Editing a minibinder against a glutaredoxin domain-containing protein

The target was a glutaredoxin domain-containing protein from the Bacteroidota/Chlorobiota group.

Target sequence: MEKASKNYVLLYKSNSGQGECSLQNILSAAKKFEKVNVLVADVSTVRDIHTHYNITSSPSLLIFEGERFINVVKGCNDPAYYISLFEESYFHPVFQKEETKQKRVTLYSTPSCSWCNVLKNHLKASNIRFTEVDVSQNQEAAEQMVRRSGQRGVPQTDIDGQIIVGFDKNKINSLLGIQ

Starting binder: SALTLSEIRKAYKGRIRIVEVNGRQYLLAKDKDGKIHLYALDEDPNSLPMIFDSEEEAEEFLKELQ

Backbone model:
């Protein structure tokens, strides 16, 4: 599943004017975008989705980033509205800078540390902005790292004040929303 | 300072494995919670490990190193 891409789920009722309106307009707009995927569910036959997300009306267009629920757009809107919505997702998937996070990330490293380099590449590939601190060139930062974590080695990652010792990939991914 | 292989084997009581990838030696050690620590044995003694939730994840990473 792509981390920076948005996924769309339309909950609608067949045999409703608003449902058919939204279905037609959303699918028409989505055809203009090769990477926009819209899943369609008829709520008369698919019951678990709308109760899980506390959706009380149809049509409703659910917006996800990866597996994370972002928002819902209710009712039937113009095709132009949906084109504009999809343009934002398509045009700026990486530029949005992961709107769902503003966490401050600091990586303590040295140039000779293999797992530090692997961790840096992982963060970069996941579009995570971070400050790198080379503890071999900054004794004060190294001492502060040790005072905070009780550990002398690298890598260590500070995520909004929580320090992770070593490259614990699943823990870092969980804290940063990386899948 | 770095632990010798003998000291590591004593500390982990046989929950270790040594593998070689592209001429470099790595140590996998399973901790008490079942997590896998992966050390690069020929690096700075202050190098901390990668940590995986399972042996399968660690093995997949090692395949990617090749």
């Amino acid at each position: 599943m792509e981390k920076a891409s948005k996924n769309y789920v339309l909950l609608y009722k067949s045999n409703s004017g608003q449902g058919e309106c939204s279905l037609q307009n959303i699918l028409s707009a989505a055809k203009k975008f090769e990477k926009v995927n819209v899943l369609v569910a008829d709520v008369s036959t698919v019951r678990d989705i709308h109760t899980h997300y506390n959706i009380t009306s149809s049509p409703s267009l659910l917006i996800f980033e990866g597996e994370r629920f972002i928002n819902v757009v209710k009712g039937c809107n113009d095709p132009a509205y949906y084109i504009s919505l999809f343009e934002e997702s398509y045009f700026h998937p990486v530029f949005q800078k992961e709107e769902t996070k503003q966490k401050r990330v600091t990586l303590y490293s040295t140039p000779s540390c293999s797992w530090c380099n692997v961790l840096k590449n992982h963060l970069k590939a996941s579009n995570i902005r971070f400050t790198e601190v080379d503890v071999s060139q900054n004794q004060e930062a190294a001492e502060q790292m040790v005072r905070r974590s009780g550990q002398r080695g690298v890598p260590q990652t500070d995520i909004d004040g929580q320090i992770i010792v070593g490259f614990d990939k699943n823990k870092i991914n969980s804290l940063l929303g990386i899948q | 300072s770095a632990l010798t292989l003998s000291e590591i084997r004593k500390a982990y009581k046989g929950r270790i494995r040594i593998v070689e990838v592209n001429g470099r030696q790595y140590l996998l050690a399973k901790d008490k919670d079942g997590k896998i620590h992966l050390y690069a044995l020929d690096e700075d003694p202050n190098s901390l490990p990668m940590i995986f939730d399972s042996e399968e994840e660690a093995e997949e990473f090692l395949k990617e190193l090749q």

All structures and binding outcomes here were predicted from modelled complexes, not measured.

Round 1 introduced A2P+A40P, and the modelled interaction got stronger. A2 had made no lasting contact, whereas P2 rested against target V165 and hydrogen-bonded through its backbone to Q151 (residues numbered above 100 are always the target's, the rest the binder's). P40 lay against W115, as alanine had. Elsewhere, R24 gained a hydrogen bond to S114, and N46 exchanged its backbone bond with V154 for contact with R152. Either proline may have helped by stiffening the chain. This became the working design.

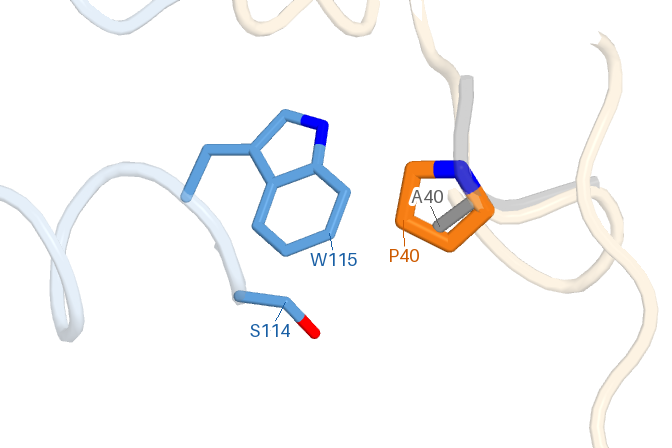
A40P beside target S114 and W115, with the old side chain gray, the new one orange and target residues blue. Here and below, any dashes link polar atoms that lie close in one sampled model; some don't hold up in repeat predictions, and the text doesn't count them.

In round 2, K35Y+N46T+L48K ranked lower than the working design. Y35 gave up lysine's salt bridge to D168, and T46 only grazed the target. L48 had spread across a patch that included V154, P155, V165 and G166. Lysine there added hydrogen bonds to Q151 and the R152 backbone but covered less of the patch, and the new bonds apparently did not repay the losses.

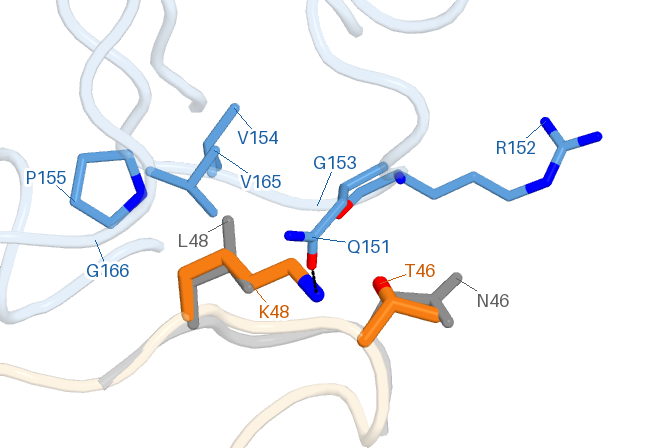
L48K and N46T near target Q151, R152, V154 and V165.

Round 3, M50W+D53L, was predicted to diminish binding sharply. M50 had nestled against W115, F167 and K169, while D53 had hydrogen-bonded to N170. The variant could not be placed reliably on the target. Tryptophan may have been too bulky, and a leucine side chain cannot form that hydrogen bond.

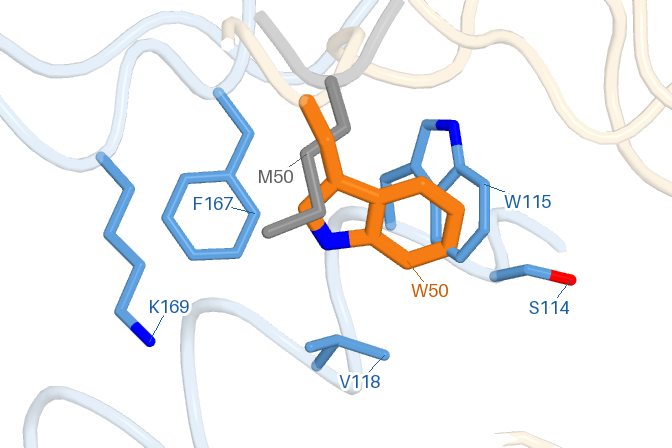
M50W laid onto the working design's pose, near target W115, F167 and K169.

L48F+D53E underperformed in silico in round 4. E53 behaved like aspartate, bonding to N170 while sitting near the like charge of D168. F48 kept the backbone bond with V154 but lost P155, Q156 and G166, and the K35 salt bridge disappeared. A flat ring probably fitted this patch less well than branched leucine.

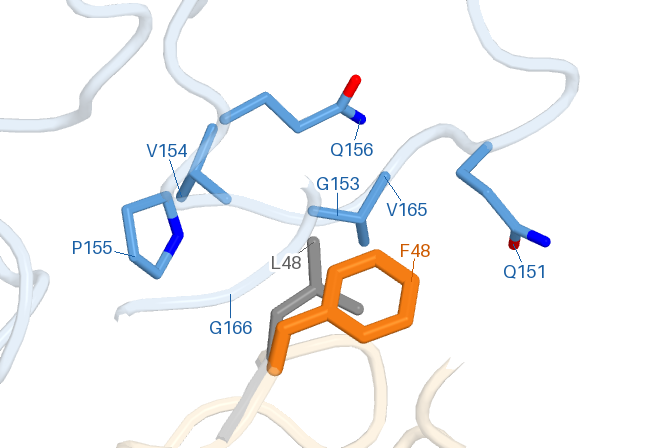
L48F with target V154, P155, V165 and G166.

Round 5 tried L41I+P49A, and the modelled interaction weakened. Loop position 41 had no stable contact either way, and A49 preserved proline's backbone hydrogen bond with F167. However, N46 slipped off R152 and L48 off Q156, suggesting that proline helped shape the loop carrying them.

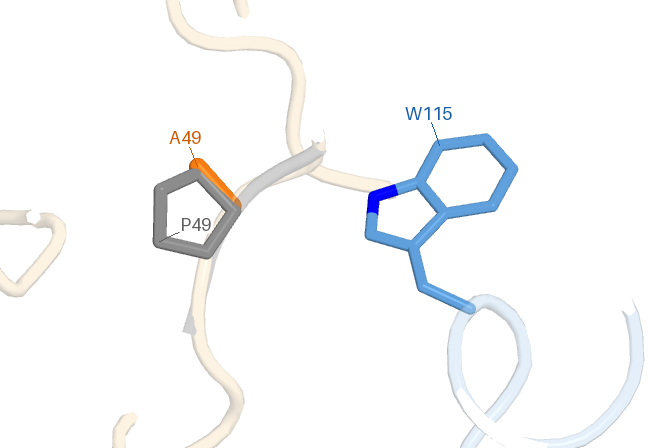
P49A beside target W115.

With L48S+P49V+D53S, round 6 ranked far lower, and no dependable binding arrangement emerged. The edits removed leucine's broad nonpolar surface, proline's backbone restraint and the carboxylate facing N170. Any of these losses could have contributed.

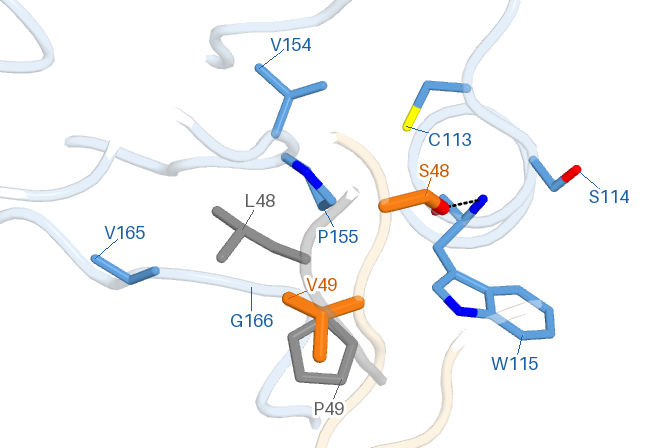
L48S and P49V near target W115, V154, P155 and V165.

Round 7 combined E7D+L38H+D53L and was predicted to destabilize the complex severely. E7, in the first helix, had only brushed Q151, but the strand residue L38 had leaned on W115 and bonded to it through its backbone. With the variant's placement uncertain, the likeliest suspects were polar histidine beside W115 and nonpolar leucine beside N170.

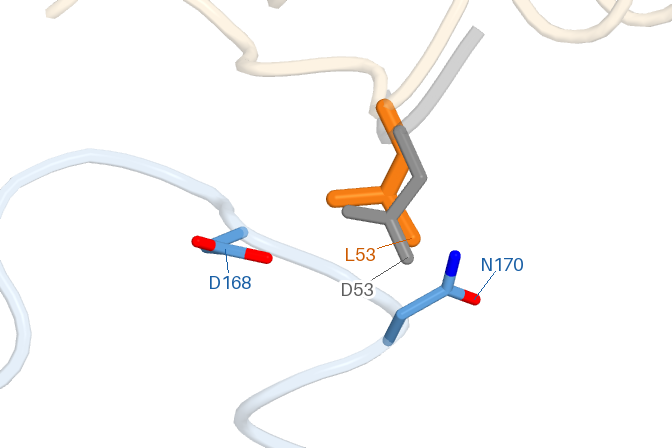
D53L overlaid on the working design's pose, with target D168 and N170.

L38F+P49I+I51V underperformed badly in silico in round 8. The original residues had held W115, F167 and D168, with both P49 and I51 bonding to the F167 backbone. The variant had no trustworthy pose to inspect. Every replacement was hydrophobic, which suggested that shape mattered here as well as greasiness.

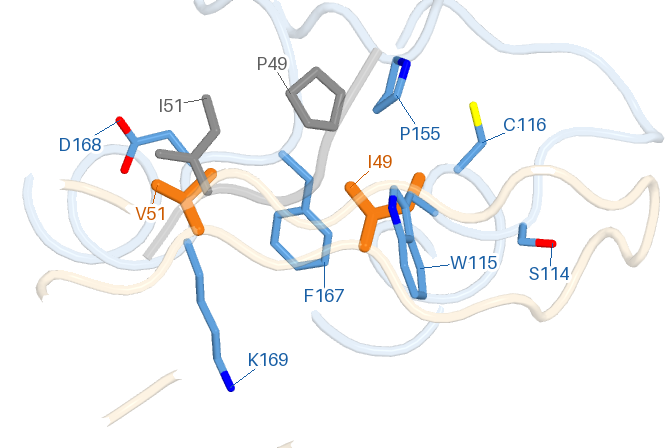
P49I and I51V laid onto the working design's pose, near target W115, F167 and D168.

In round 9, E43D+P49G was predicted to diminish binding. The shorter D43 retained glutamate's hydrogen bonds to S114, and G49 still bonded to F167. Yet N46 lost R152, L48 lost Q156 and M50 lost K169. The resemblance to round 5 pointed toward a looser loop without proline, although neither round isolated that edit.

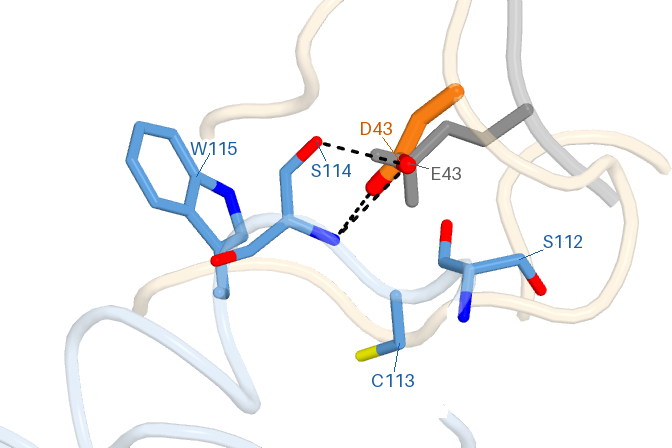
E43D with target S112, C113, S114 and W115.

Round 10 brought E7Q+L38P+I51M, and the modelled interaction became much weaker. Q7 made no lasting contact, and P38 kept leucine's links to W115. M51, however, lost the backbone bond with F167 and the contact with D168, while K35 and Y26 let go of D168 and W115 respectively. New contacts from P49 and F52 to W115 apparently could not make up for this.

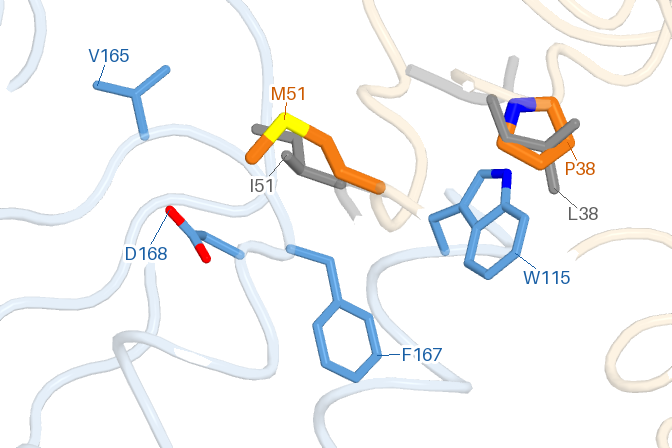
I51M and L38P near target W115, F167 and D168.

L48Y+P49V+F61M ranked far below the working design in round 11. Besides replacing the loop's leucine and proline, it removed an aromatic ring that had reached from the second helix to W115. The modelled placement was too uncertain to show which change mattered most.

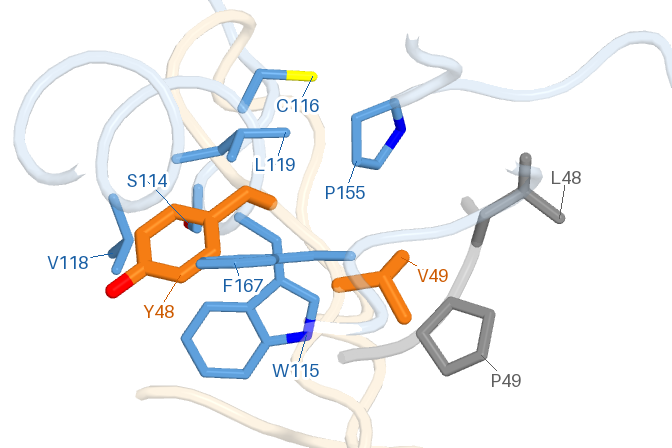
L48Y and P49V overlaid on the working design's pose, near target W115, P155 and F167.

Round 12, L48S+M50A, was predicted to destabilize the complex. S48 held on to V154 and added a hydrogen bond to the G153 backbone, but gave up most of leucine's reach. A50 still touched W115 and F167, though not K169, and the K35 salt bridge broke. The smaller side chains probably buried too little surface, even with F61 newly meeting V118 and F167.

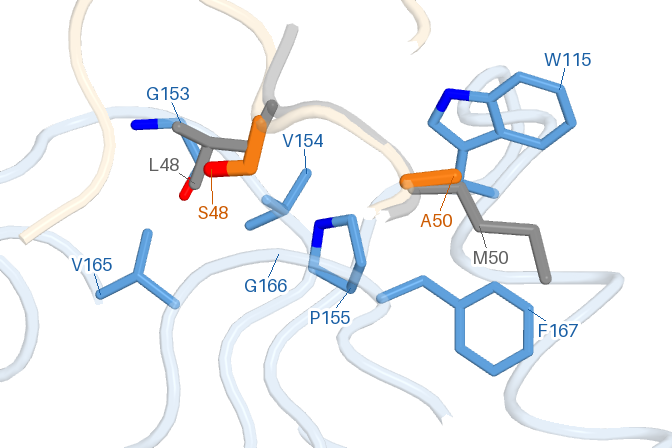
L48S and M50A with target W115, G153, V154 and F167.

In round 13, E43F+L48S greatly weakened the modelled interaction. F43 abandoned the hydrogen bonds to S114, R24 lost its own, and P2 came away from Q151 and V165. S48 found extra bonds to the target backbone. Since L48S had also appeared in the milder round 12, losing the polar grip on S114 plausibly deepened the drop.

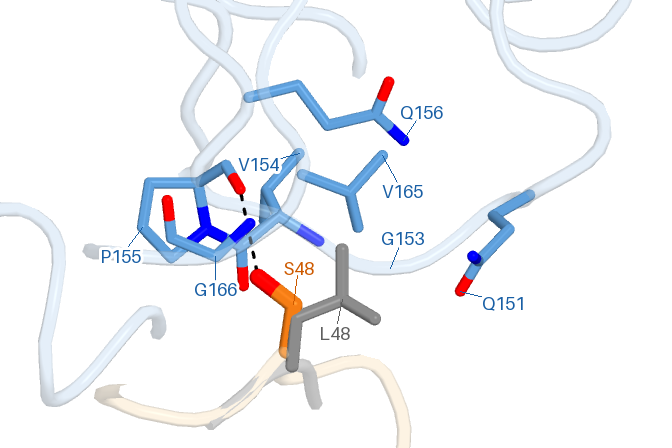
L48S beside target G153, V154, P155 and G166.

Round 14 tested H37Y+L41M+E43D, which outperformed the working design in silico. Strand position 37 and loop position 41 had no consistent contact before or after, and D43 maintained the bonds to S114. D44 gained a hydrogen bond to S112, N46 recovered its backbone bond with V154, and I51 settled against F167, although some contacts, including the K35 salt bridge, were lost. The loop may have seated better, but no single edit could take credit. All three entered the working design.

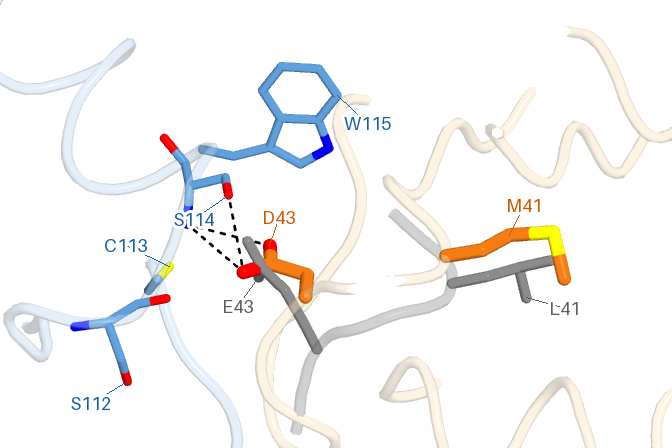
E43D and L41M near target S112, S114 and W115.

L38A+L48S+M50L ranked far lower than this new working design in round 15, with no credible bound arrangement. Trimming both leucines and reshaping position 50 probably eroded the hydrophobic contact around W115 and V154 at the same time.

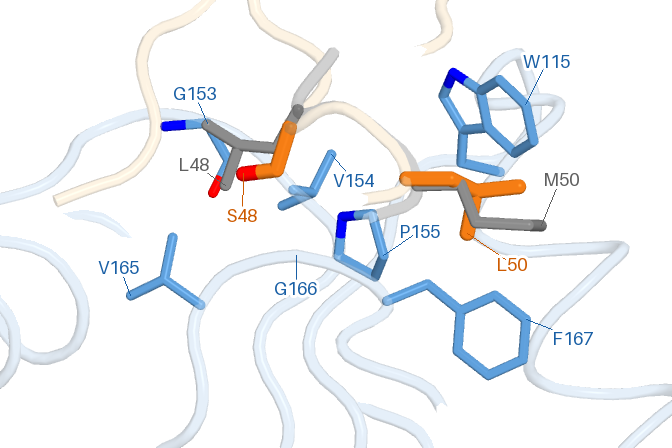
L48S and M50L with target W115, V154, P155 and F167.

Round 16, P40V+N46Y+L48F, was predicted to diminish binding greatly. V40 touched S114 as well as W115, and Y46 kept the backbone bond with V154. F48 again lost P155, while S1 replaced P2 in bonding to Q151. These modest shifts did not explain so large a fall.

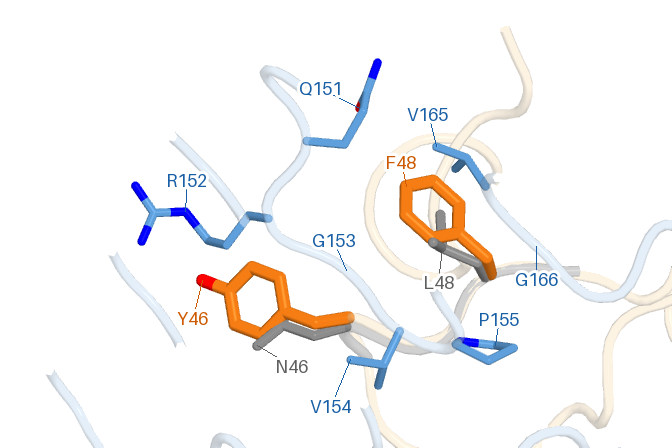
L48F and N46Y near target R152, V154, P155 and V165.

R9K+D42S underperformed in silico in round 17. Neither helix position 9 nor loop position 42 engaged the target steadily in either form. Still, the bonds from D44 to S112 and from N46 to V154 vanished, so D42 may have supported its loop indirectly.

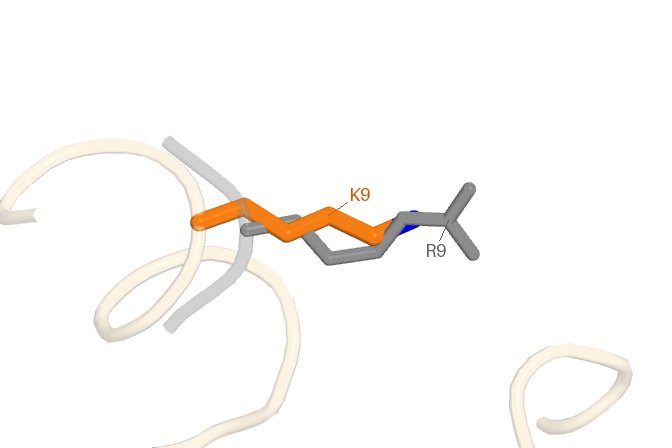
R9K, with no target residue close enough to be drawn.

In round 18, I16R+N46Y+E56K was predicted to boost binding. Y46 kept the backbone bond with V154 and added contact with R152, whose flat, charged end is a good partner for an aromatic ring. Strand position 16 and helix position 56 remained without stable contacts. Tyrosine offered the visible explanation, but it had also been part of round 16, and the added positive charge could have contributed. All three edits were kept.

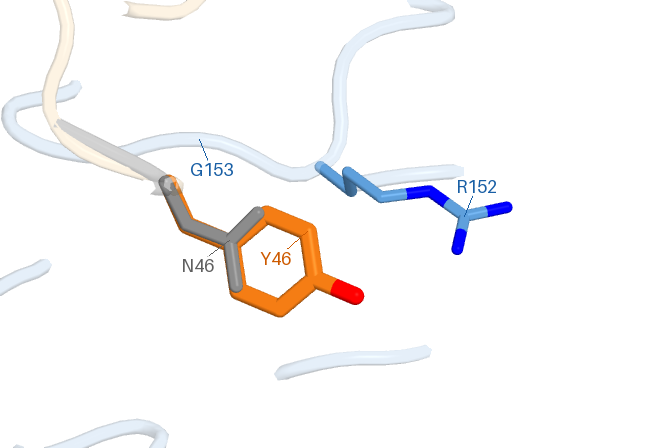
N46Y beside target R152 and G153.

The best design overall thus carried A2P+I16R+H37Y+A40P+L41M+E43D+N46Y+E56K. It ranked far higher than the start, and its interface, which again included the K35 salt bridge, was modelled with confidence.

Final binder: SPLTLSEIRKAYKGRRRIVEVNGRQYLLAKDKDGKIYLYPMDDDPYSLPMIFDSEKEAEEFLKELQ

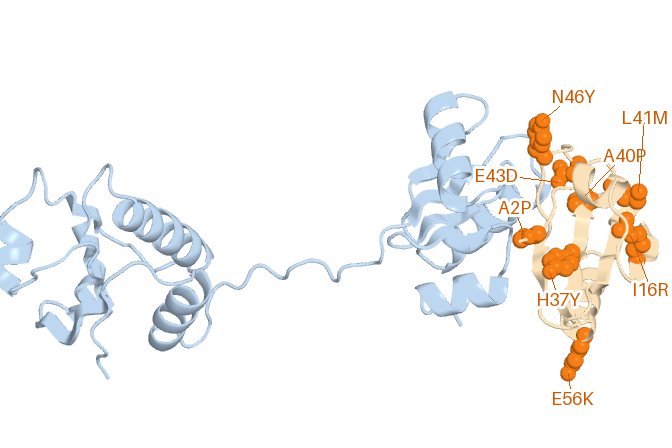
The whole final complex, with the target pale blue, the binder pale orange and side chains that differ from the start as orange spheres.

For this target, the predictions favored a hydrophobic center held in register by backbone hydrogen bonds. Binder Y26, L38, P40, M50 and F61 gathered around target W115, and L48 covered the patch around V154, P155 and V165. The backbones of positions 46 and 48 paired with V154, and those of 49 and 51 with F167. Leucine at 38 and 48, proline at 49, methionine at 50 and isoleucine at 51 looked worth keeping: every variant replacing one ranked lower, though always with other edits present.

Around that center, the predictions favored acidic side chains at 43 and 44 for S114 and S112, hydrogen-bond partners at 53 and 57 for N170, and, more tentatively, proline at 2 against V165 and tyrosine at 46 against R152. The salt bridge from K35 to D168 appeared dispensable. They argued against aromatic or polar replacements for L48, large changes in size beside W115, and hydrophobic side chains in place of the acids facing S114 and N170.